The binder covers a patch of a BMC domain-containing protein from the FCB group, where several strands lie beside a short helix and the loop leading into it.

Target sequence: MSMSDALGMLETVGLTGIVEGGDAMSKAARVELLGWDKGGAGLVTVFCRGDVAAVKSAVEVGAQAAAKVGEVQTVNVIARPHDELWAVLGLASSSEGGPAVRALGIVETRGATGAIEASDAMVKLADVEVVKVQEIGGGDISVLVTGDVGSVNAAVGSGAEAAERVGELVSRHVIARPSEAAVSRFCR

The starting design is a 63-residue minibinder: SFFENISREEFVRIVREFIKEGRLEEAIELYKEYRKNNPDDESPEGLITKLVYAFDERKKKNQ

The two are predicted to dock like this:
């Protein structure tokens, strides 16, 4: 007889942190990566589910990964969350992935002008596709691109430079081999 | 229905009021209905996180 699942939570400033942290969580332990939530002012939270030991391990590893690319605000584990929450947390067990994602690049800016310029620069420089433009509050915007790792590395470099020329670059990051779970939750 | 005509800002305000009043199941039902009618609004204003903590606090109080 299995125990009821625990809920893991990793909150960062900026989307880059939970994308990296969420990817690390899904790779580090036998957990199901759930959706994510934005709290305004650039705060974002990613959720995972599994037995309590797996969830504790996942959020610890995820927080360590996220801290390398952004600011970790909160790490939490709720051992037995109320059953009504699972429907809201987006726990459809089918995590049917979208198209195969080889590498994932992230450029995060303060202000729409920087995000537009970064997006334009990235797709003009390299064979990459913008898969998401995500507002997270406080004027912060994250642009996510996919392509082969060489193209994504080049694009993110060019996008970051373009963003800095016209505004404020918050972060940049590349995940060479993102998990299917992370792609499914962040790149829809 | 009521949910089909509600703005995002009004939806968020009403859910927050339900949470503040402890009407958590009503908040969940409104959230579900809003998302059914607004599938592209994937993460409105931290309401999932607020619900998580609101339910956890209620559980602790009832123990």

All structures and binding outcomes here come from computational prediction, and none is measured. Each candidate is made from the incumbent, the best design so far, and compared with it. Edited residues always belong to the binder.

The first candidate carries I48→T and F55→H, both in helix 3. I48 rests against target D37, F47 and L89 and hydrogen-bonds to D37 through its backbone, while F55 lies on target H82 and L85. It ranks lower and is dropped. Both new residues keep the old partners, and T48 adds target V88 and A92, so the likely cost is greater polarity against a largely hydrophobic surface.

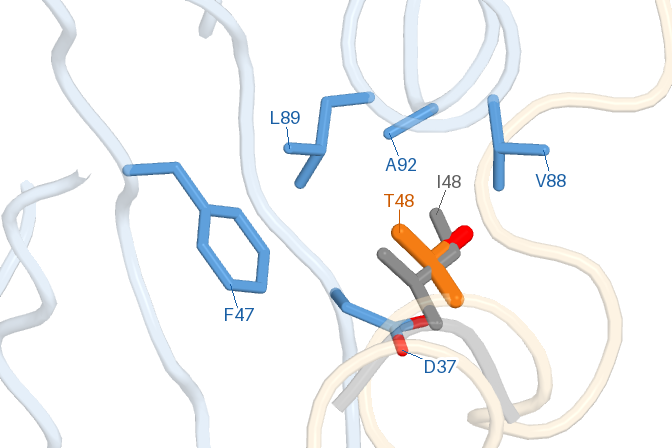
I48→T near target D37, F47, V88, L89 and A92, with the old side chain gray, the new one orange and target residues blue. In every panel, a dashed line is a polar contact in that particular model; only those that persist from model to model count as bonds in the text.

I48→F and V52→I enlarge both the residue beside target F47 and the one seated on target L7, M9 and L85. The pair comes out far behind in the prediction. I52 adds target F47, but F48 touches only target V88 and L89, losing the backbone bond to D37. The extra bulk may push the helix off that anchor.

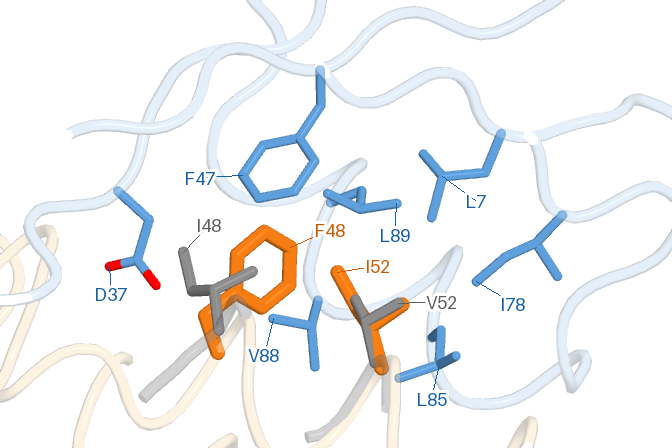
I48→F and V52→I among target L7, D37, F47, I78, L85, V88 and L89.

Next come R8→Y, Y31→H, I48→R and L51→F. R8 is near the like-charged target K38, Y31 leans on target V88, I48 sits by target F47, and L51 grazes target L85. This is a much poorer predicted binder, with no reliable placement on the target. Burying a charge at 48 is a plausible cause, though the edits cannot be separated.

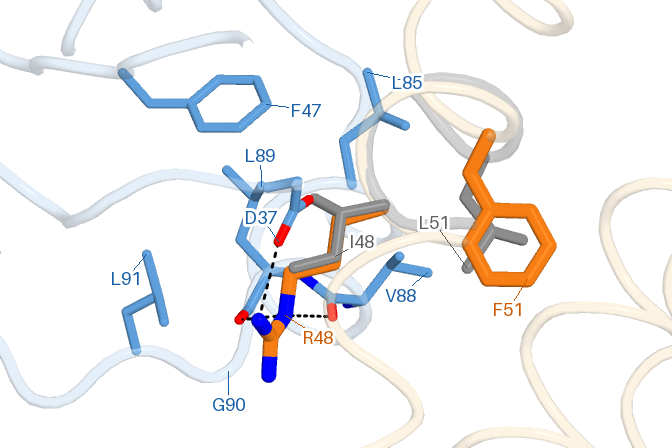
I48→R and L51→F near target D37, F47, L85, V88 and L89.

Y31→D and T49→V replace the ring on target V88 and a threonine that makes two hydrogen bonds to target D37. The candidate ranks far lower, and its position is uncertain. Valine has threonine's shape without the hydroxyl, and aspartate is a poor partner for a hydrophobic side chain, so either edit could be responsible.

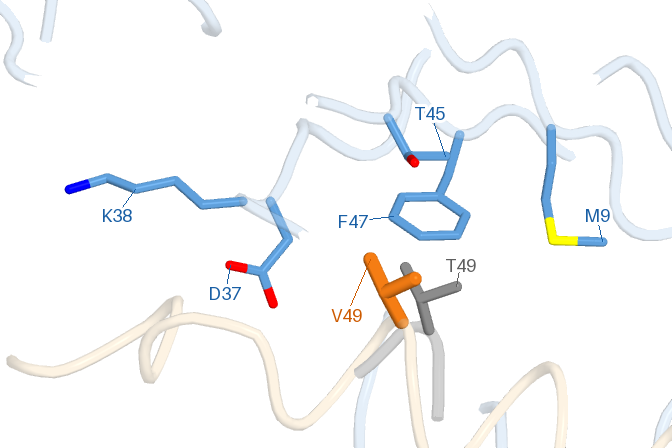
T49→V near target M9, D37, K38, T45 and F47.

Another candidate combines R8→N, K32→Y, E45→D and G46→P. R8 and E45 are near target K38, K32 brushes target A87, and G46 forms a backbone-to-backbone hydrogen bond with K38. The set is predicted to be strongly deleterious, and no dependable complex emerges. Proline lacks an amide hydrogen and restricts the backbone, which makes position 46 one suspect.

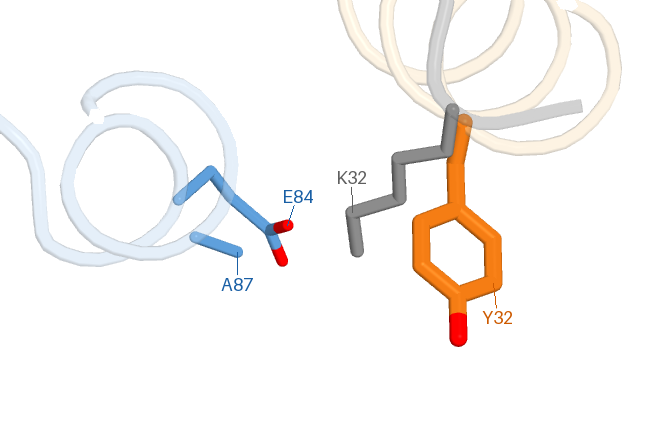
K32→Y near target E84 and A87, with the variant laid onto the earlier design's pose.

E42→Q and R58→F alter residues in faint contact with target R188 and H82, respectively. With them come G46→E, at the backbone link to target K38, and V52→N, over target L7, M9 and L85. The prediction puts this candidate far behind and cannot place it with confidence. The loop may need glycine's flexibility, and a polar amide probably suits the hydrophobic seat at 52 poorly.

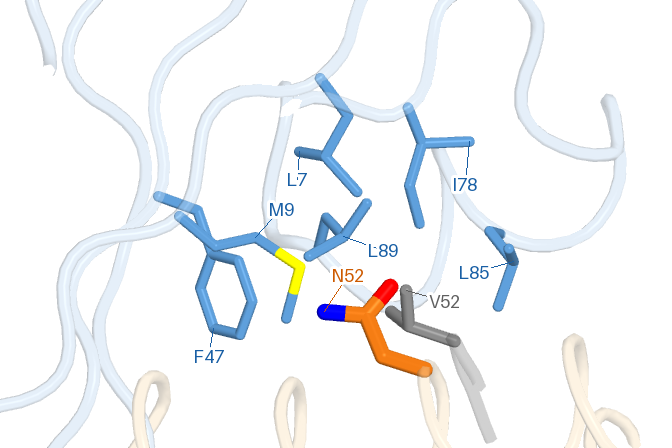
V52→N among target L7, M9, F47, I78, L85 and L89, with the variant laid onto the earlier design's pose.

F3→Y, R35→K, D40→E and K50→E change residues with no consistent contact with the target. Together they are predicted to be neutral, and the incumbent stays. K35 reaches target L91 to no evident benefit. The others remain off the interface, which probably explains why even a charge reversal is tolerated.

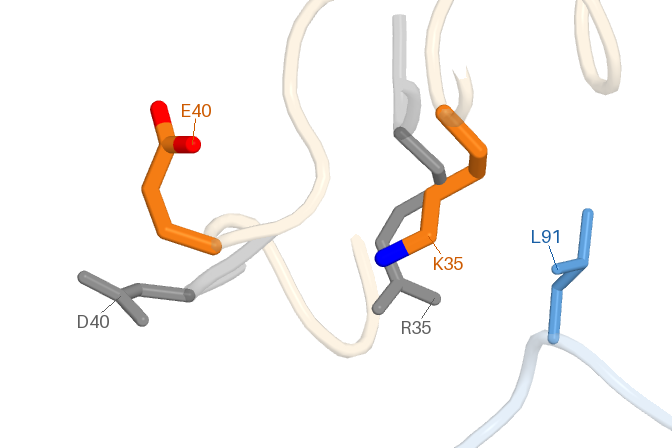
R35→K and D40→E, shown with target L91.

E42→L and L51→F put larger hydrophobic surfaces at two light contacts, with target R188 and L85, respectively. The candidate ranks lower. L42 only skims target A92 and S93, F51 still just grazes L85, and binder S43 stops resting on target K38. The new side chains seem to find little to bury, and may disturb the loop.

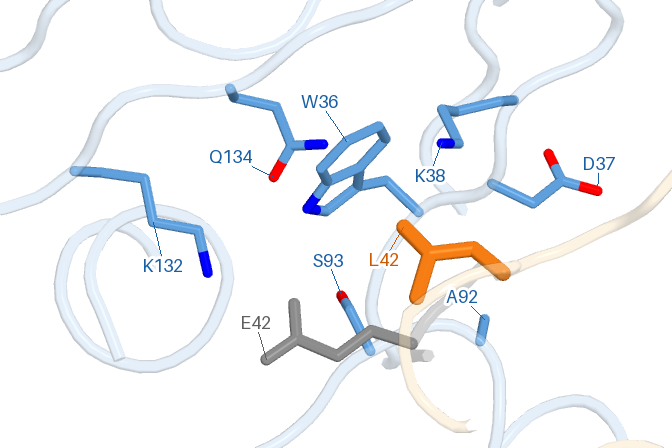
E42→L near target W36, D37, K38, A92 and S93.

S43→T, Y53→M, F55→A and K59→I are tried together. S43 hydrogen-bonds to the backbone of target W36 and K38, and Y53 touches target M9 and bonds to N76. F55 covers target H82 and L85, and K59 bonds to the backbone of target R80. The result is a far poorer predicted binder, without a trustworthy placement. Helix 3 gives up two rings and its hydrogen-bonding groups at 53 and 59, perhaps too much at once.

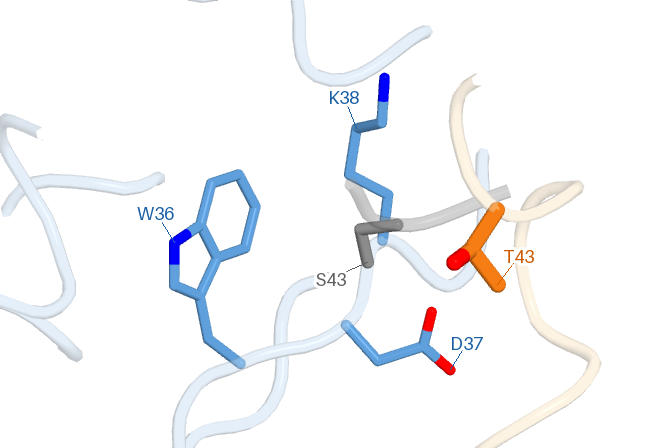
S43→T beside target W36, D37 and K38.

The next set is N5→G, I28→A, K32→V and S43→Q. N5 is away from the interface, I28 lies against target E84 and V88, K32 brushes target A87, and S43 bonds to the target's strand backbone. It comes out ahead in the prediction and becomes the incumbent, with all four edits carried forward. V32 now covers target A87, V88 and L91, A28 recedes, and binder L51 gains target V88. Q43 lies along target W36, D37 and K38 without serine's hydrogen bonds. A better hydrophobic fit to the target helix is a likely reason, though no edit is isolated.

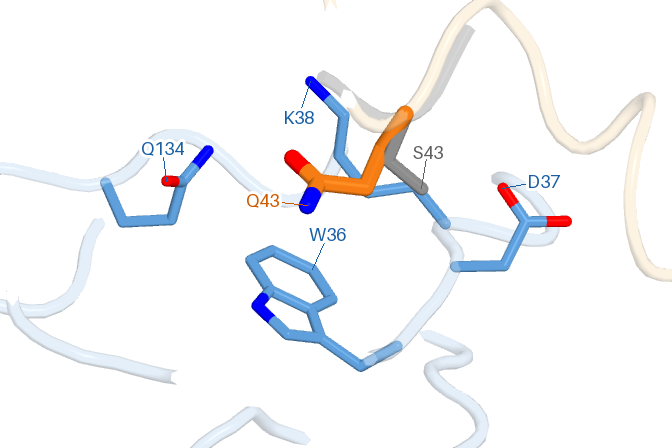
S43→Q near target W36, D37, K38 and Q134.

G46→V and Y53→E replace the glycine bonded to target K38 and the ring on target M9. The candidate ranks far below the new incumbent. The binder adopts a different pose, in which neither residue holds on to the target. A branched side chain may distort the loop, and glutamate is ill suited to covering methionine.

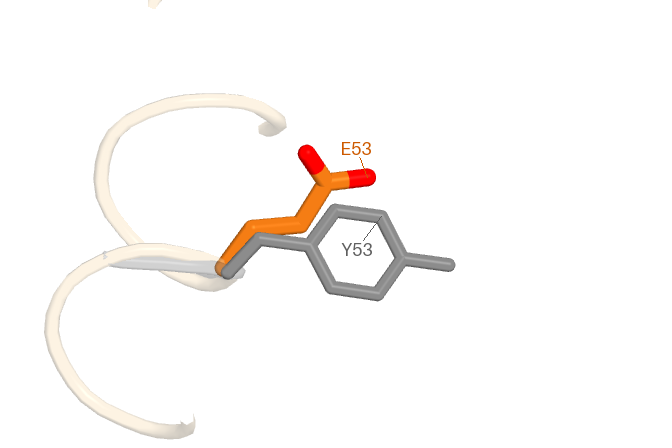
Y53→E, with the old binder laid onto the new pose and no target residue close enough to draw.

E29→K reverses a charge that sits near target E84, and E45→P changes a loop residue in light contact with target K38. The pair is predicted to be beneficial, and both edits enter the incumbent. K29 forms a salt bridge with E84, and P45 rests on K38. Binder Q43 and G46 gain hydrogen bonds to target D37, while binder K36 gains contact with target L91 and binder R35 loses a bond to its backbone. Turning repulsion into attraction probably helps, and proline may steady the loop.

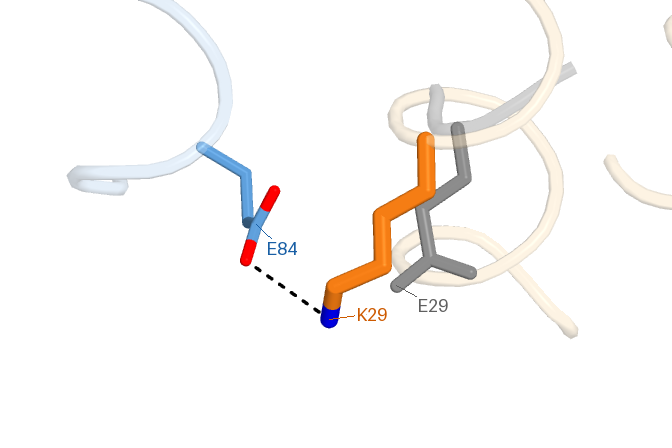
E29→K beside target E84.

E4→A and E17→Q remove two negative charges that make no lasting contact with the target. The predicted ranking is about the same, and the edits are not kept. Both positions stay clear of the interface, so their charge appears to matter little.

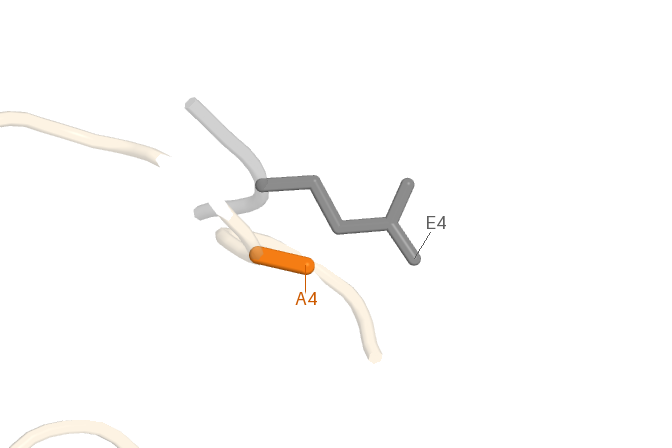
E4→A, with no target residue close enough to draw.

A28→V enlarges a residue that lightly meets target E84 and V88, while V52→T adds a hydroxyl over target L7, M9 and L85. This candidate falls far behind in the prediction. T52 loses L7. V28 makes fuller contact with E84 and V88, but binder K29, V32 and K36 each lose a contact with the target helix. Polarity at 52, crowding at 28, or both could account for the drop.

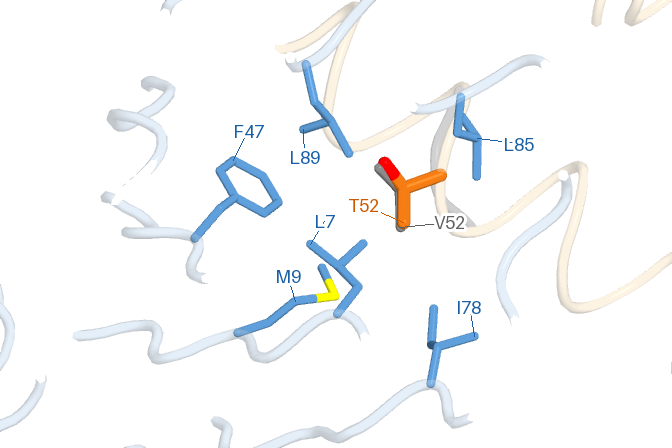
V52→T among target L7, M9, F47, I78, L85 and L89.

K29→A and K36→E replace the lysine paired with target E84 and the one lying on target L91. The candidate is a poorer predicted binder and is set aside. A29 no longer engages the target, and E36 only grazes L91. This fits a useful salt bridge at 29, although the edit at 36 may share the cost.

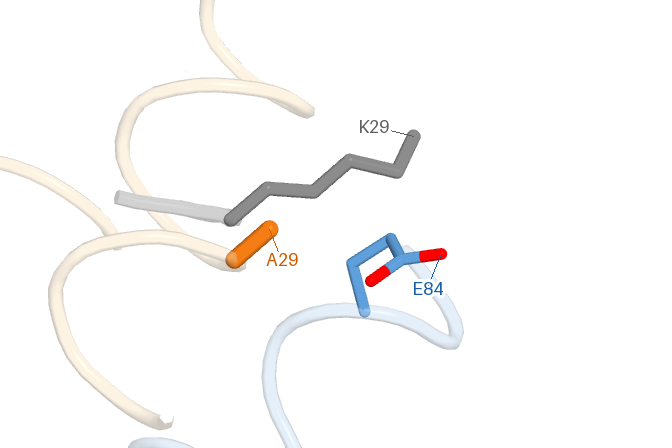
K29→A beside target E84.

The best design overall carries N5→G, I28→A, E29→K, K32→V, S43→Q and E45→P. It ranks far higher than the start, and its predicted interface is confident.

Final sequence: SFFEGISREEFVRIVREFIKEGRLEEAAKLYVEYRKNNPDDEQPPGLITKLVYAFDERKKKNQ

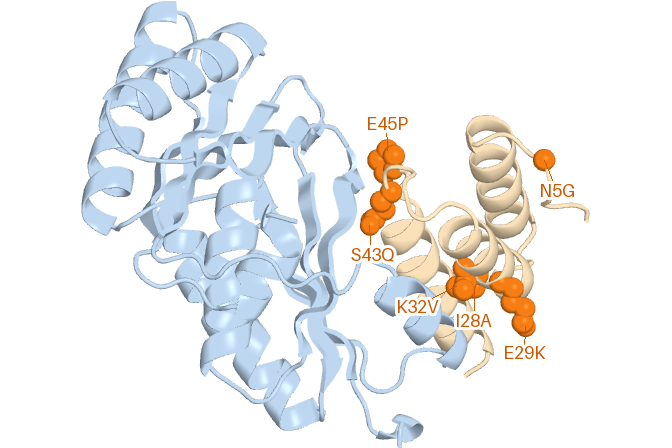
The final complex, with the target pale blue, the binder pale orange and side chains that differ from the start as orange spheres.

Because every candidate combines edits, preferences at single positions are inferences. The predictions favor a closely fitted hydrophobic face on binder helix 3, with isoleucine at 48 against target F47 and L89, and valine at 52 over target L7, M9 and L85. Candidates with larger or more polar residues there all rank lower. Binder L51, Y53 and F55 extend this face to target V88, M9 and H82.

At target D37 and K38, the predictions favor hydrogen bonds from binder Q43, the hydroxyl of T49 and the backbone of G46 and I48. Proline fits at 45, whereas every candidate that replaces glycine 46 falls far behind.

Along the target helix, they favor a small residue at binder position 28, a compact hydrophobic one at 32 and a positive charge at 29, opposite target E84. They give reason to avoid an acid facing E84 or the loss of the rings at 31, 53 and 55, and show no gain from edits confined to positions off the interface.